# Designing an antibody against a helix-hairpin-helix protein

The target is a Polyangiaceae protein containing a class 1 helix-hairpin-helix DNA-binding motif; our sequence may be just one domain. The site combines a helical face with neighbouring loops.

Target: MLDGGIADAEVPATAVLPDGRVVLNLASAEDLRRLPGIGPTKAAGILALRMKLKRFRKIEDLRRVKGIGRRSLERLRPLCVVDPP

Starting antibody Fv: VH: EVQLVESGGGLVQPGGSLRLSCAASGFTLSNYVIHWVRQAPGKGLEWVAYIFTKFDLKSYADSVKGRFTISADTSKNTAYLQMNSLRAEDTAVYYCARGKPSRLPIELYWGQGTLVTVSS VL: DIQMTQSPSSLSASVGDRVTITCRASQSIYIALAWYQQKPGKAPKLLIYSASSLQSGVPSRFSGSRSGTDFTLTISSLQPEDFATYYCQQNYEGPGTFGQGTKVEIK

Predicted starting complex, target first:
């Protein structure tokens, strides 16, 4: 995979801030899988929702993804931002 | 090995219809976003529509909403663009392209294009 | 919608020249910009993604940069195979929009 197989050694993730937070509106599926509880299915669901909305406007939008409820959102909230600060 | 092949283009009168096909091989079409992008003669690229079959998502450019319908047949690994009420300004080469589910650009896998000419 | 204004619309250059092409976004798109090359009768080819990341297999003479909403594609030493039309595409708000294109012609 051109953009998925070389992320850690050769090409750093462009959607991960220096403090480790994931930028939701720039993240790839691989970037999203860094998040706890976010496997391939949920990462794809997050990306599909982002496409439907054109972009996320608030972190609470993530609750519309199947499998992301209130408890999951609160766990994710300190680990993500919608856009770069 | 990844390949996309467009077909179904041709000459049609204004108000007519055509159905374009995008046959995919080397990958499972439903796992990727499939785009239609068109290019009028001597002009730039214009996005037309996408389908993401896995999540039942479709979207259309304003210029084609209500006239064009994107669909896919997963058993044939093929996407379609049904174009109705065609106008002279729809004349273009129509490409299908595989997109990434992220916001990344359309991938390097584009078809060869199929020409649609709308003319009296 | 996000408008991408690309300039110049065309330019003439000689082999070995440094060529720069710019795109300006009508609003912030952060780094979500791609550059494509298209030769006559061919489908576009991805060169740069995320403003400055080089696609695999693309020669290192191609580079991309960003300053705010202004994006630049640079070809450091133009080669005969680089005569083509170049397009930018914003990828921040889907579906993406393309610039109008820049035709690079032999002088």
């Amino acid at each position: 995979m051109l953009d998925g197989g070389i992320a850690d050694a050769e090409v750093p993730a462009t959607a991960v801030l220096p403090d480790g937070r994931v930028v939701l509106n720039l993240a790839s599926a691989e970037d999203l899988r860094r998040l706890p509880g976010i496997g391939p299915t949920k990462a794809a669901g997050i990306l599909a929702l982002r496409m439907k909305l054109k972009r996320f406007r608030k972190i609470e939008d993530l609750r519309r993804v199947k499998g992301i409820g209130r408890r999951s959102l609160e766990r994710l909230r300190p680990l993500c931002v919608v856009d770069p600060p | 090995e990844v390949q996309l092949v467009e077909s179904g283009g041709g000459l049609v009168q204004p108000g007519g219809s055509l159905r374009l096909s995008c046959a995919a091989s080397g990958f499972t079409l439903s796992n990727y976003v499939i785009h239609w992008v068109r290019q009028a003669p001597g002009k730039g690229l214009e996005w037309v529509a996408y389908i993401f079959t896995k999540f039942d998502l479709k979207s259309y450019a304003d210029s084609v909403k209500g006239r064009f319908t994107i669909s896919a047949d997963t058993s044939k690994n093929t996407a379609y663009l049904q174009m109705n009420s065609l106008r002279a300004e729809d004349t273009a080469v129509y490409y299908c392209a595989r997109g990434k589910p992220s916001r990344l650009p359309i991938e390097l896998y584009w078809g060869q294009g199929t020409l649609v000419t709308v003319s009296s | 919608d996000i408008q991408m204004t690309q300039s110049p619309s065309s330019l003439s250059a000689s082999v070995g020249d440094r060529v720069t092409i710019t795109c300006r976004a009508s609003q912030s798109i952060y780094i979500a910009l791609a550059w494509y090359q298209q030769k006559p009768g061919k489908a576009p080819k991805l060169l740069i993604y995320s403003a400055s990341s080089l696609q695999s297999g693309v020669p290192s003479r191609f580079s991309g940069s960003r300053s705010g909403t202004d994006f630049t594609l640079t070809i450091s030493s133009l080669q005969p195979e680089d005569f083509a039309t170049y397009y930018c595409q914003q990828n921040y708000e889907g579906p993406g929009t393309f610039g109008q294109g820049t035709k690079v012609e032999i002088k």

H: and L: mark the antibody's heavy and light chains, each numbered sequentially; unprefixed residues belong to the target. Initially, CDR-H2 lies along the helix from Ala44 to Lys52, while CDR-L3 meets Lys54, Arg55 and Asp83. All structures and outcomes here are computed, not measured. Each step modifies the running best and is compared with it.

## Step 1: CDR-H3

Problem: What would you expect H:Gly99Ala to do to binding?

Solution: Probably weaken it greatly. H:Gly99 has no lasting target contact, yet alanine leaves no reliable pose. Contacts cannot explain this; the loop may need glycine's flexibility or small size.

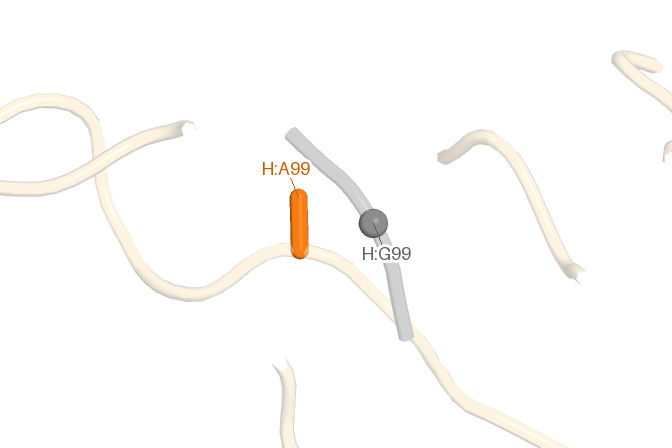
H:Gly99Ala overlaid on the earlier pose, with old side chains gray, new ones orange and target residues blue, though none is near enough to draw here. Dashes in these pictures mark polar contacts in a single prediction; the description keeps to bonds found in a majority of the models.

## Step 2: CDR-H3 and CDR-L3

Problem: True or false: H:Arg103Pro + L:Tyr92Met strengthens binding.

Solution: False; predicted binding weakens. The pose shifts, and H:Pro103 lies against Leu47 and Met51, giving up arginine's hydrogen bond to the Asn25 backbone. L:Met92 still touches Asn25 and Arg55 but loses tyrosine's hydrogen bond to Asp83. Either loss could matter.

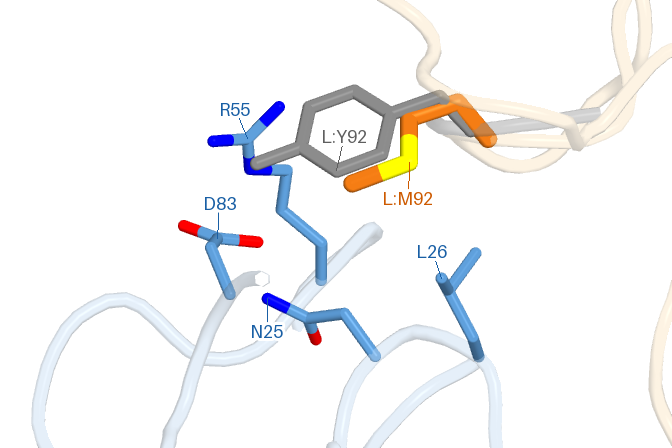
L:Tyr92Met with Asn25, Leu26, Arg55 and Asp83.

## Step 3: CDR-H2 and CDR-L1

Problem: True or false: H:Phe55Leu + L:Ala32Ser makes a weaker binder.

Solution: True, it is predicted to be far weaker, with no dependable pose. H:Phe55 had covered Ala44, Gly45 and Ala48, whose small size plausibly suits a flat ring. L:Ala32 had only grazed Leu26, but neither substitution is tested alone.

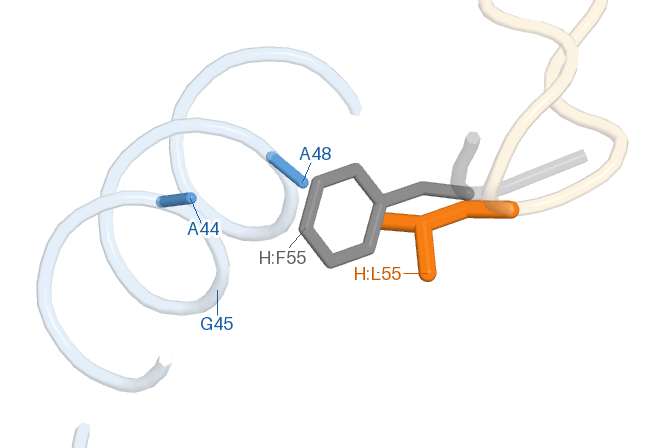
H:Phe55Leu overlaid on the earlier pose, with Ala44, Gly45 and Ala48.

## Step 4: CDR-H3

Problem: How would you expect H:Arg103Asn + H:Pro105Leu to affect binding?

Solution: Probably strengthen it. Asparagine gives up the Asn25 hydrogen bond but removes a positive charge near Arg50. In a shifted pose, H:Leu105 reaches Met51, which proline did not, and H:Leu104 joins it. Less repulsion or more hydrophobic packing could be responsible. This becomes the running best.

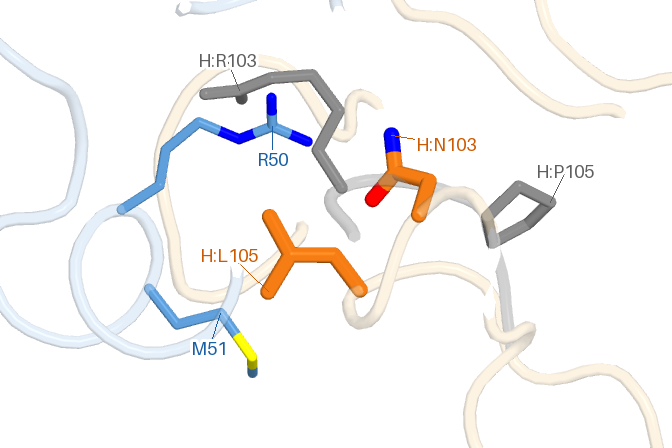
H:Arg103Asn + H:Pro105Leu with Arg50 and Met51, the old binder overlaid on the new pose.

## Step 5: CDR-L3

Problem: True or false: L:Tyr92Arg + L:Pro95Leu strengthens binding.

Solution: False; modelled binding gets much weaker. L:Arg92 forms a salt bridge with Asp83 but sits near the like-charged Arg55. The pose shifts, and L:Gly94 loses its backbone hydrogen bond with Lys54. Neither residue at L:95 steadily contacts the target, though losing proline could loosen the loop.

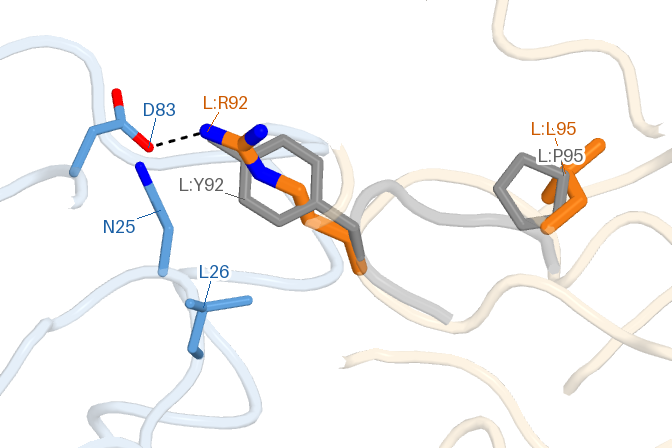
L:Tyr92Arg + L:Pro95Leu with Asn25, Leu26 and Asp83, the old binder overlaid on the new pose.

## Step 6: CDR-H1, CDR-H2 and CDR-L3

Problem: True or false: H:Val33Ile + H:Phe52Asn + H:Leu57Tyr + L:Tyr92Asp weakens binding.

Solution: True, predicted binding falls steeply, and no credible pose emerges. The original heavy-chain residues supplied nonpolar packing: H:Val33 on Met51, H:Phe52 on Ala48, and H:Leu57 on Ala48 and Lys52. With L:Tyr92 also replaced, this step cannot apportion blame.

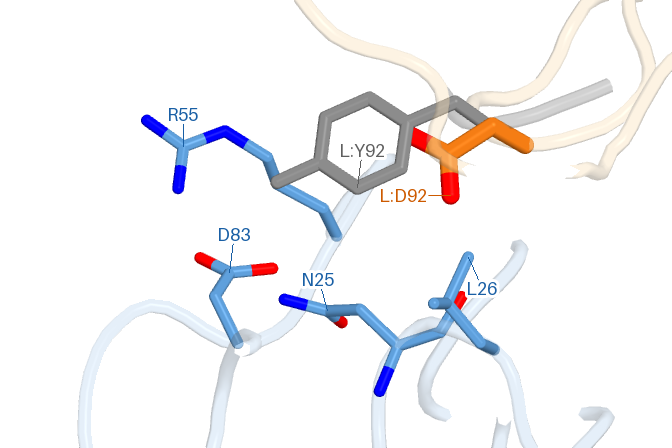
L:Tyr92Asp overlaid on the earlier pose, with Asn25, Leu26, Arg55 and Asp83.

## Step 7: CDR-L3

Problem: What do you expect from L:Tyr92Asp alone?

Solution: Probably far weaker binding, again without a reliable pose. This substitution alone could account for step 6. Aspartate lacks the ring that rested against Asn25 and Arg55, and may repel Asp83. Alongside the methionine and arginine variants, this suggests a need for an uncharged ring that donates a hydrogen bond.

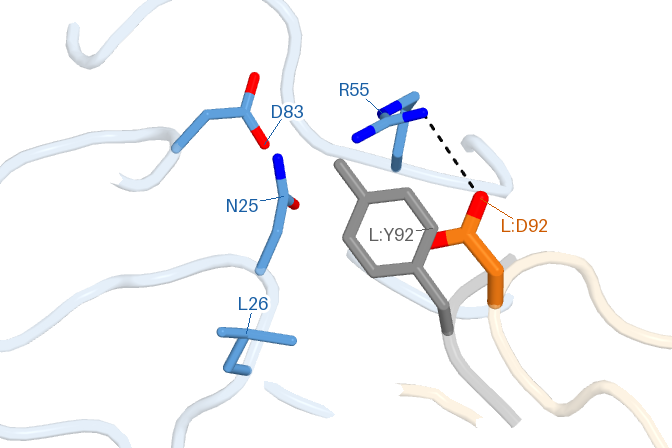
L:Tyr92Asp with Asn25, Leu26, Arg55 and Asp83.

## Step 8: CDR-H3

Problem: True or false: H:Leu104Pro strengthens binding.

Solution: True, predicted binding improves. Both residues pack against Leu47 and Met51, so the contacts offer no explanation. Proline may hold the loop in its bound shape. We carry it forward.

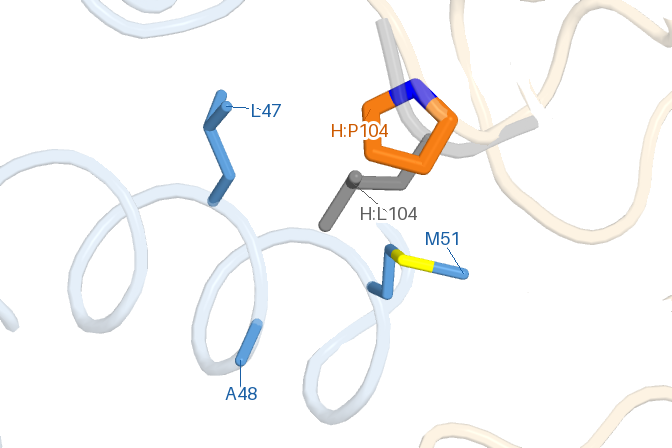
H:Leu104Pro with Leu47, Ala48 and Met51.

## Step 9: CDR-H3

Problem: True or false: H:Lys100Asn makes a weaker binder.

Solution: False; computed binding barely shifts. Neither side chain steadily touches the target, so this charge seems dispensable. The running best keeps lysine.

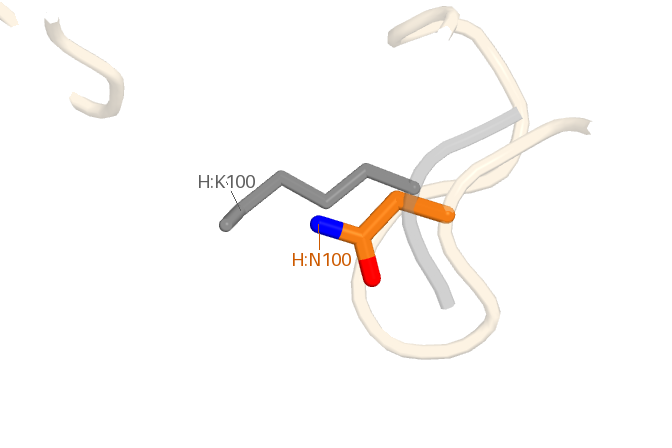
H:Lys100Asn, with no target residue near enough to draw.

## Step 10: CDR-L3

Problem: What, if anything, should L:Gly94Trp do to binding?

Solution: Probably weaken it. Tryptophan preserves the backbone hydrogen bond with Lys54 and adds packing there, but H:Tyr50 loses its hydrogen bond to the Met51 backbone. A side chain here may disturb the neighbouring heavy chain's fit.

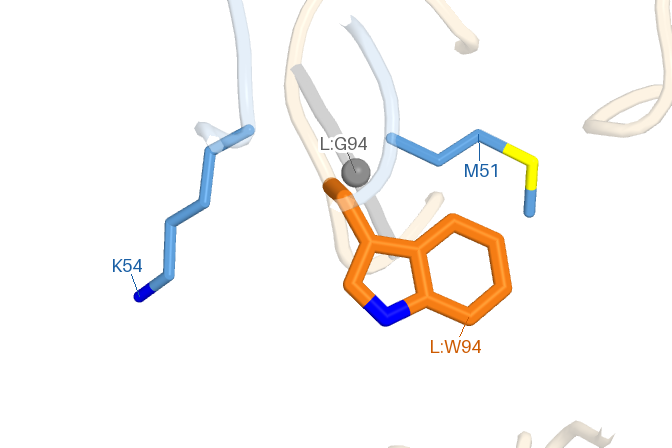
L:Gly94Trp with Met51 and Lys54.

## Step 11: CDR-H2, CDR-H3 and CDR-L1

Problem: True or false: H:Tyr50Arg + H:Phe55Ile + H:Leu105Ser + L:Tyr30Val strengthens binding.

Solution: False; predicted binding is far weaker, in a different pose. H:50 and H:105 abandon Met51, with H:Arg50 bonding instead to the backbone of Pro84 and Pro85. H:55 leaves the helix for Leu26, and L:30 trades Leu26, Asp83 and Pro84 for Asp19. Removing so much aromatic and hydrophobic surface probably unseats the antibody.

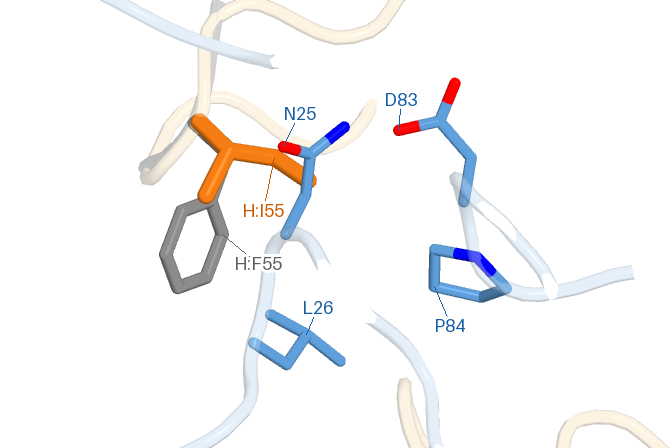
H:Phe55Ile with Asn25, Leu26, Asp83 and Pro84, the old binder overlaid on the new pose.

## Step 12: CDR-L1

Problem: True or false: L:Ile31Asn weakens binding.

Solution: False; modelled binding hardly moves. Packing on Pro12 gives way to a hydrogen bond with the Ala13 backbone, apparently an even trade. Isoleucine stays in the running best.

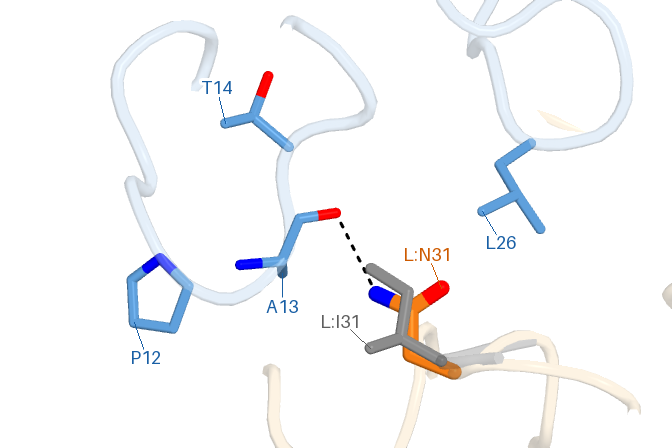
L:Ile31Asn with Pro12, Ala13, Thr14 and Leu26.

## Step 13: CDR-L3

Problem: What would you expect L:Gly94Glu to do to binding?

Solution: Probably weaken it. Glutamate gains a salt bridge with Lys54, but the backbone hydrogen bond to that residue disappears, as does the one from H:Tyr50 to Met51. Complementary charge seemingly cannot repay those losses.

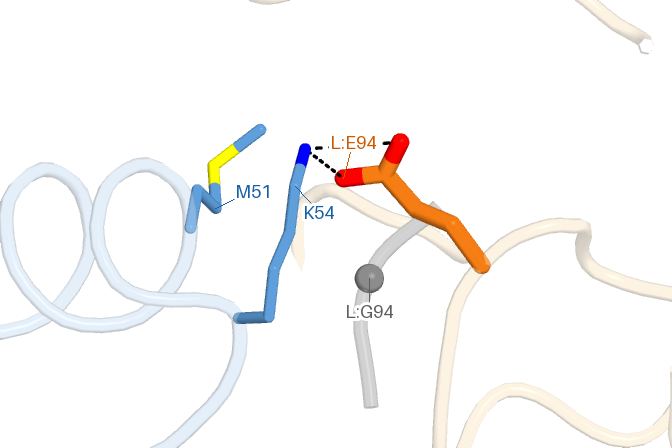
L:Gly94Glu with Met51 and Lys54.

## Step 14: CDR-H2, CDR-H3 and CDR-L3

Problem: True or false: H:Leu57Gln + H:Ser102His + H:Asn103Tyr + L:Gly94Ala strengthens binding.

Solution: False; computed binding weakens. H:Gln57 and H:His102 gain hydrogen bonds to the backbone of Ala48 and Ala29, respectively, and H:Tyr103 rests on Ser28. However, L:Ala94 loses the Lys54 backbone bond, and H:Tyr50 again loses its bond to Met51. That recurring loss implicates L:94, although alanine is not tested alone.

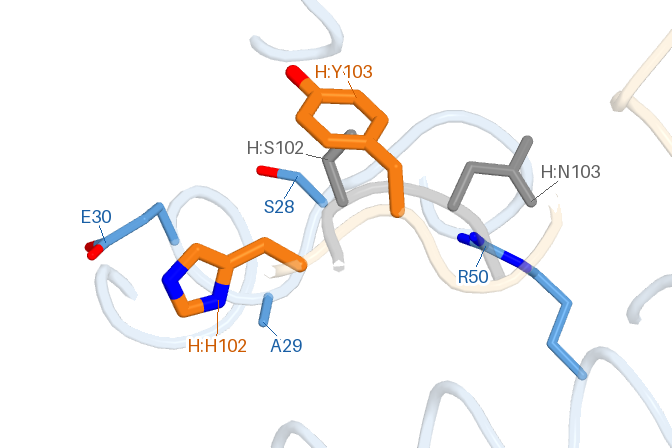
H:Ser102His + H:Asn103Tyr with Ser28, Ala29, Glu30 and Arg50.

## Step 15: CDR-H2, CDR-H3, CDR-L1 and CDR-L3

Problem: True or false: H:Phe55Ile + H:Ser102Asp + L:Ile31Leu + L:Glu93Pro makes a weaker binder.

Solution: True, it is predicted to be much weaker, with no trustworthy pose. The H:Phe55 ring is gone, as is the glutamate that paired L:93 with Arg55. H:Ser102 had brushed Glu30, which could repel aspartate, and L:Ile31 had touched Pro12. Their separate effects are unknown.

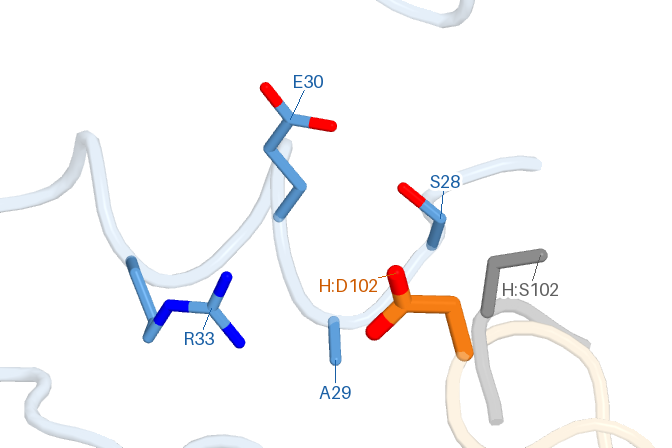
H:Ser102Asp with Ser28, Ala29, Glu30 and Arg33.

## Step 16: CDR-H2, CDR-H3 and CDR-L1

Problem: How should H:Lys58Thr + H:Asn103Arg + H:Glu107Leu + L:Ile31Asn affect binding?

Solution: Probably strengthen it. Arginine returns to a changed loop and, in a shifted pose, finds new partners: it forms a salt bridge with Asp31, hydrogen-bonds to the Leu26 backbone and packs on Ser28. H:Ser102 also settles against Ala29. H:58 and H:107 make no steady contact before or after, and L:Asn31 merely grazes Thr14 and Leu26. Arginine is a plausible contributor, but is not isolated. All four substitutions enter the running best.

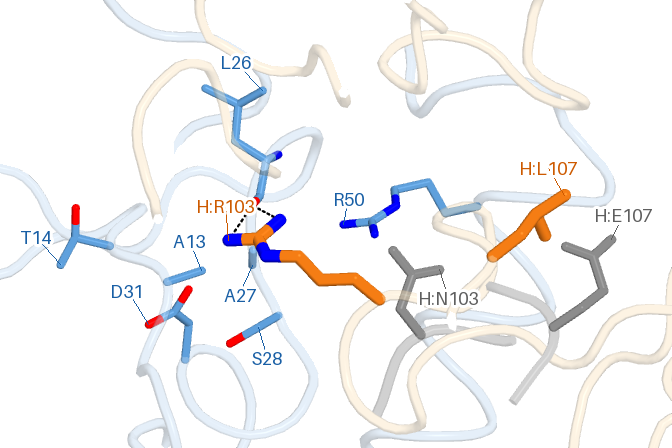
H:Asn103Arg + H:Glu107Leu with nearby target residues, including Leu26, Ser28, Asp31 and Arg50.

## Step 17: CDR-H1

Problem: True or false: H:Tyr32Phe strengthens binding.

Solution: False; predicted binding is essentially unchanged, despite a new hydrogen bond from L:Tyr49 to Glu10. Neither ring at H:32 steadily contacts the target, so the hydroxyl seems unimportant. Tyrosine stays.

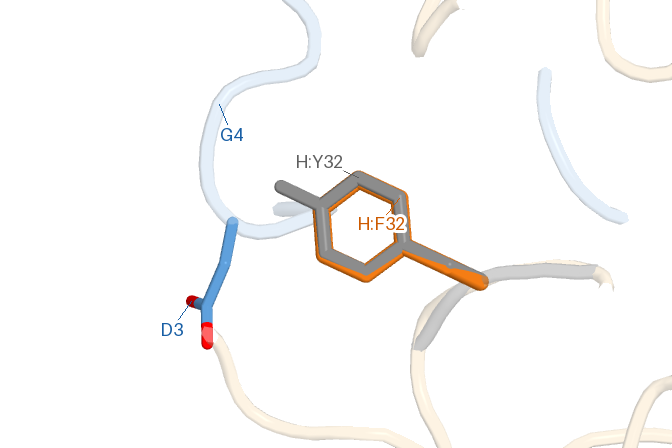
H:Tyr32Phe with Asp3 and Gly4.

## What this target wants

The best design comes from step 16 and carries H:Lys58Thr + H:Leu104Pro + H:Pro105Leu + H:Glu107Leu + L:Ile31Asn. Its modelled interface is confident, and it is predicted to bind far better than the start.

Final sequence: VH: EVQLVESGGGLVQPGGSLRLSCAASGFTLSNYVIHWVRQAPGKGLEWVAYIFTKFDLTSYADSVKGRFTISADTSKNTAYLQMNSLRAEDTAVYYCARGKPSRPLILLYWGQGTLVTVSS VL: DIQMTQSPSSLSASVGDRVTITCRASQSIYNALAWYQQKPGKAPKLLIYSASSLQSGVPSRFSGSRSGTDFTLTISSLQPEDFATYYCQQNYEGPGTFGQGTKVEIK

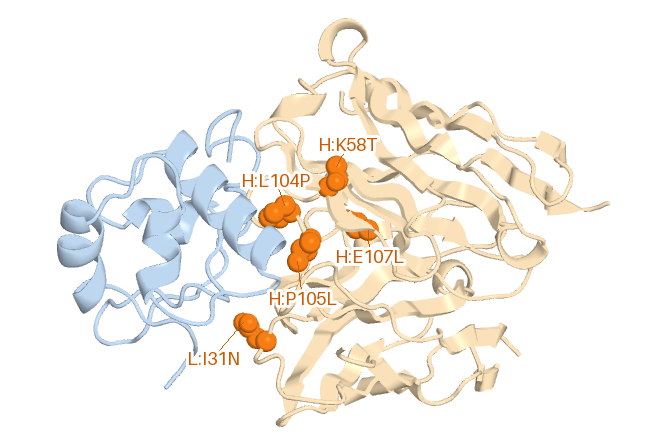
The final complex, target pale blue and binder pale orange, with side chains that differ from the start as orange spheres.

On the helix, the predictions favor hydrophobic cover: H:Phe55, H:Phe52 and H:Leu57 around Ala48, and H:Val33, H:Tyr50, H:Pro104 and H:Leu105 around Met51. Around this patch, they favor well-placed polar groups: H:Arg103 reaching Asp31, L:Glu93 paired with Arg55, and L:Tyr92 bonded to Asp83, with the L:Tyr30 ring nearby. Many of these preferences rest on combined substitutions.

Single substitutions give the clearest evidence, favoring proline at H:104, tyrosine at L:92, and glycine at H:99 and L:94. The predictions argue against charge at L:92, smaller aliphatic replacements for H:Phe55, and new side-chain contacts that cost hydrogen bonds to the backbone of Met51 or Lys54.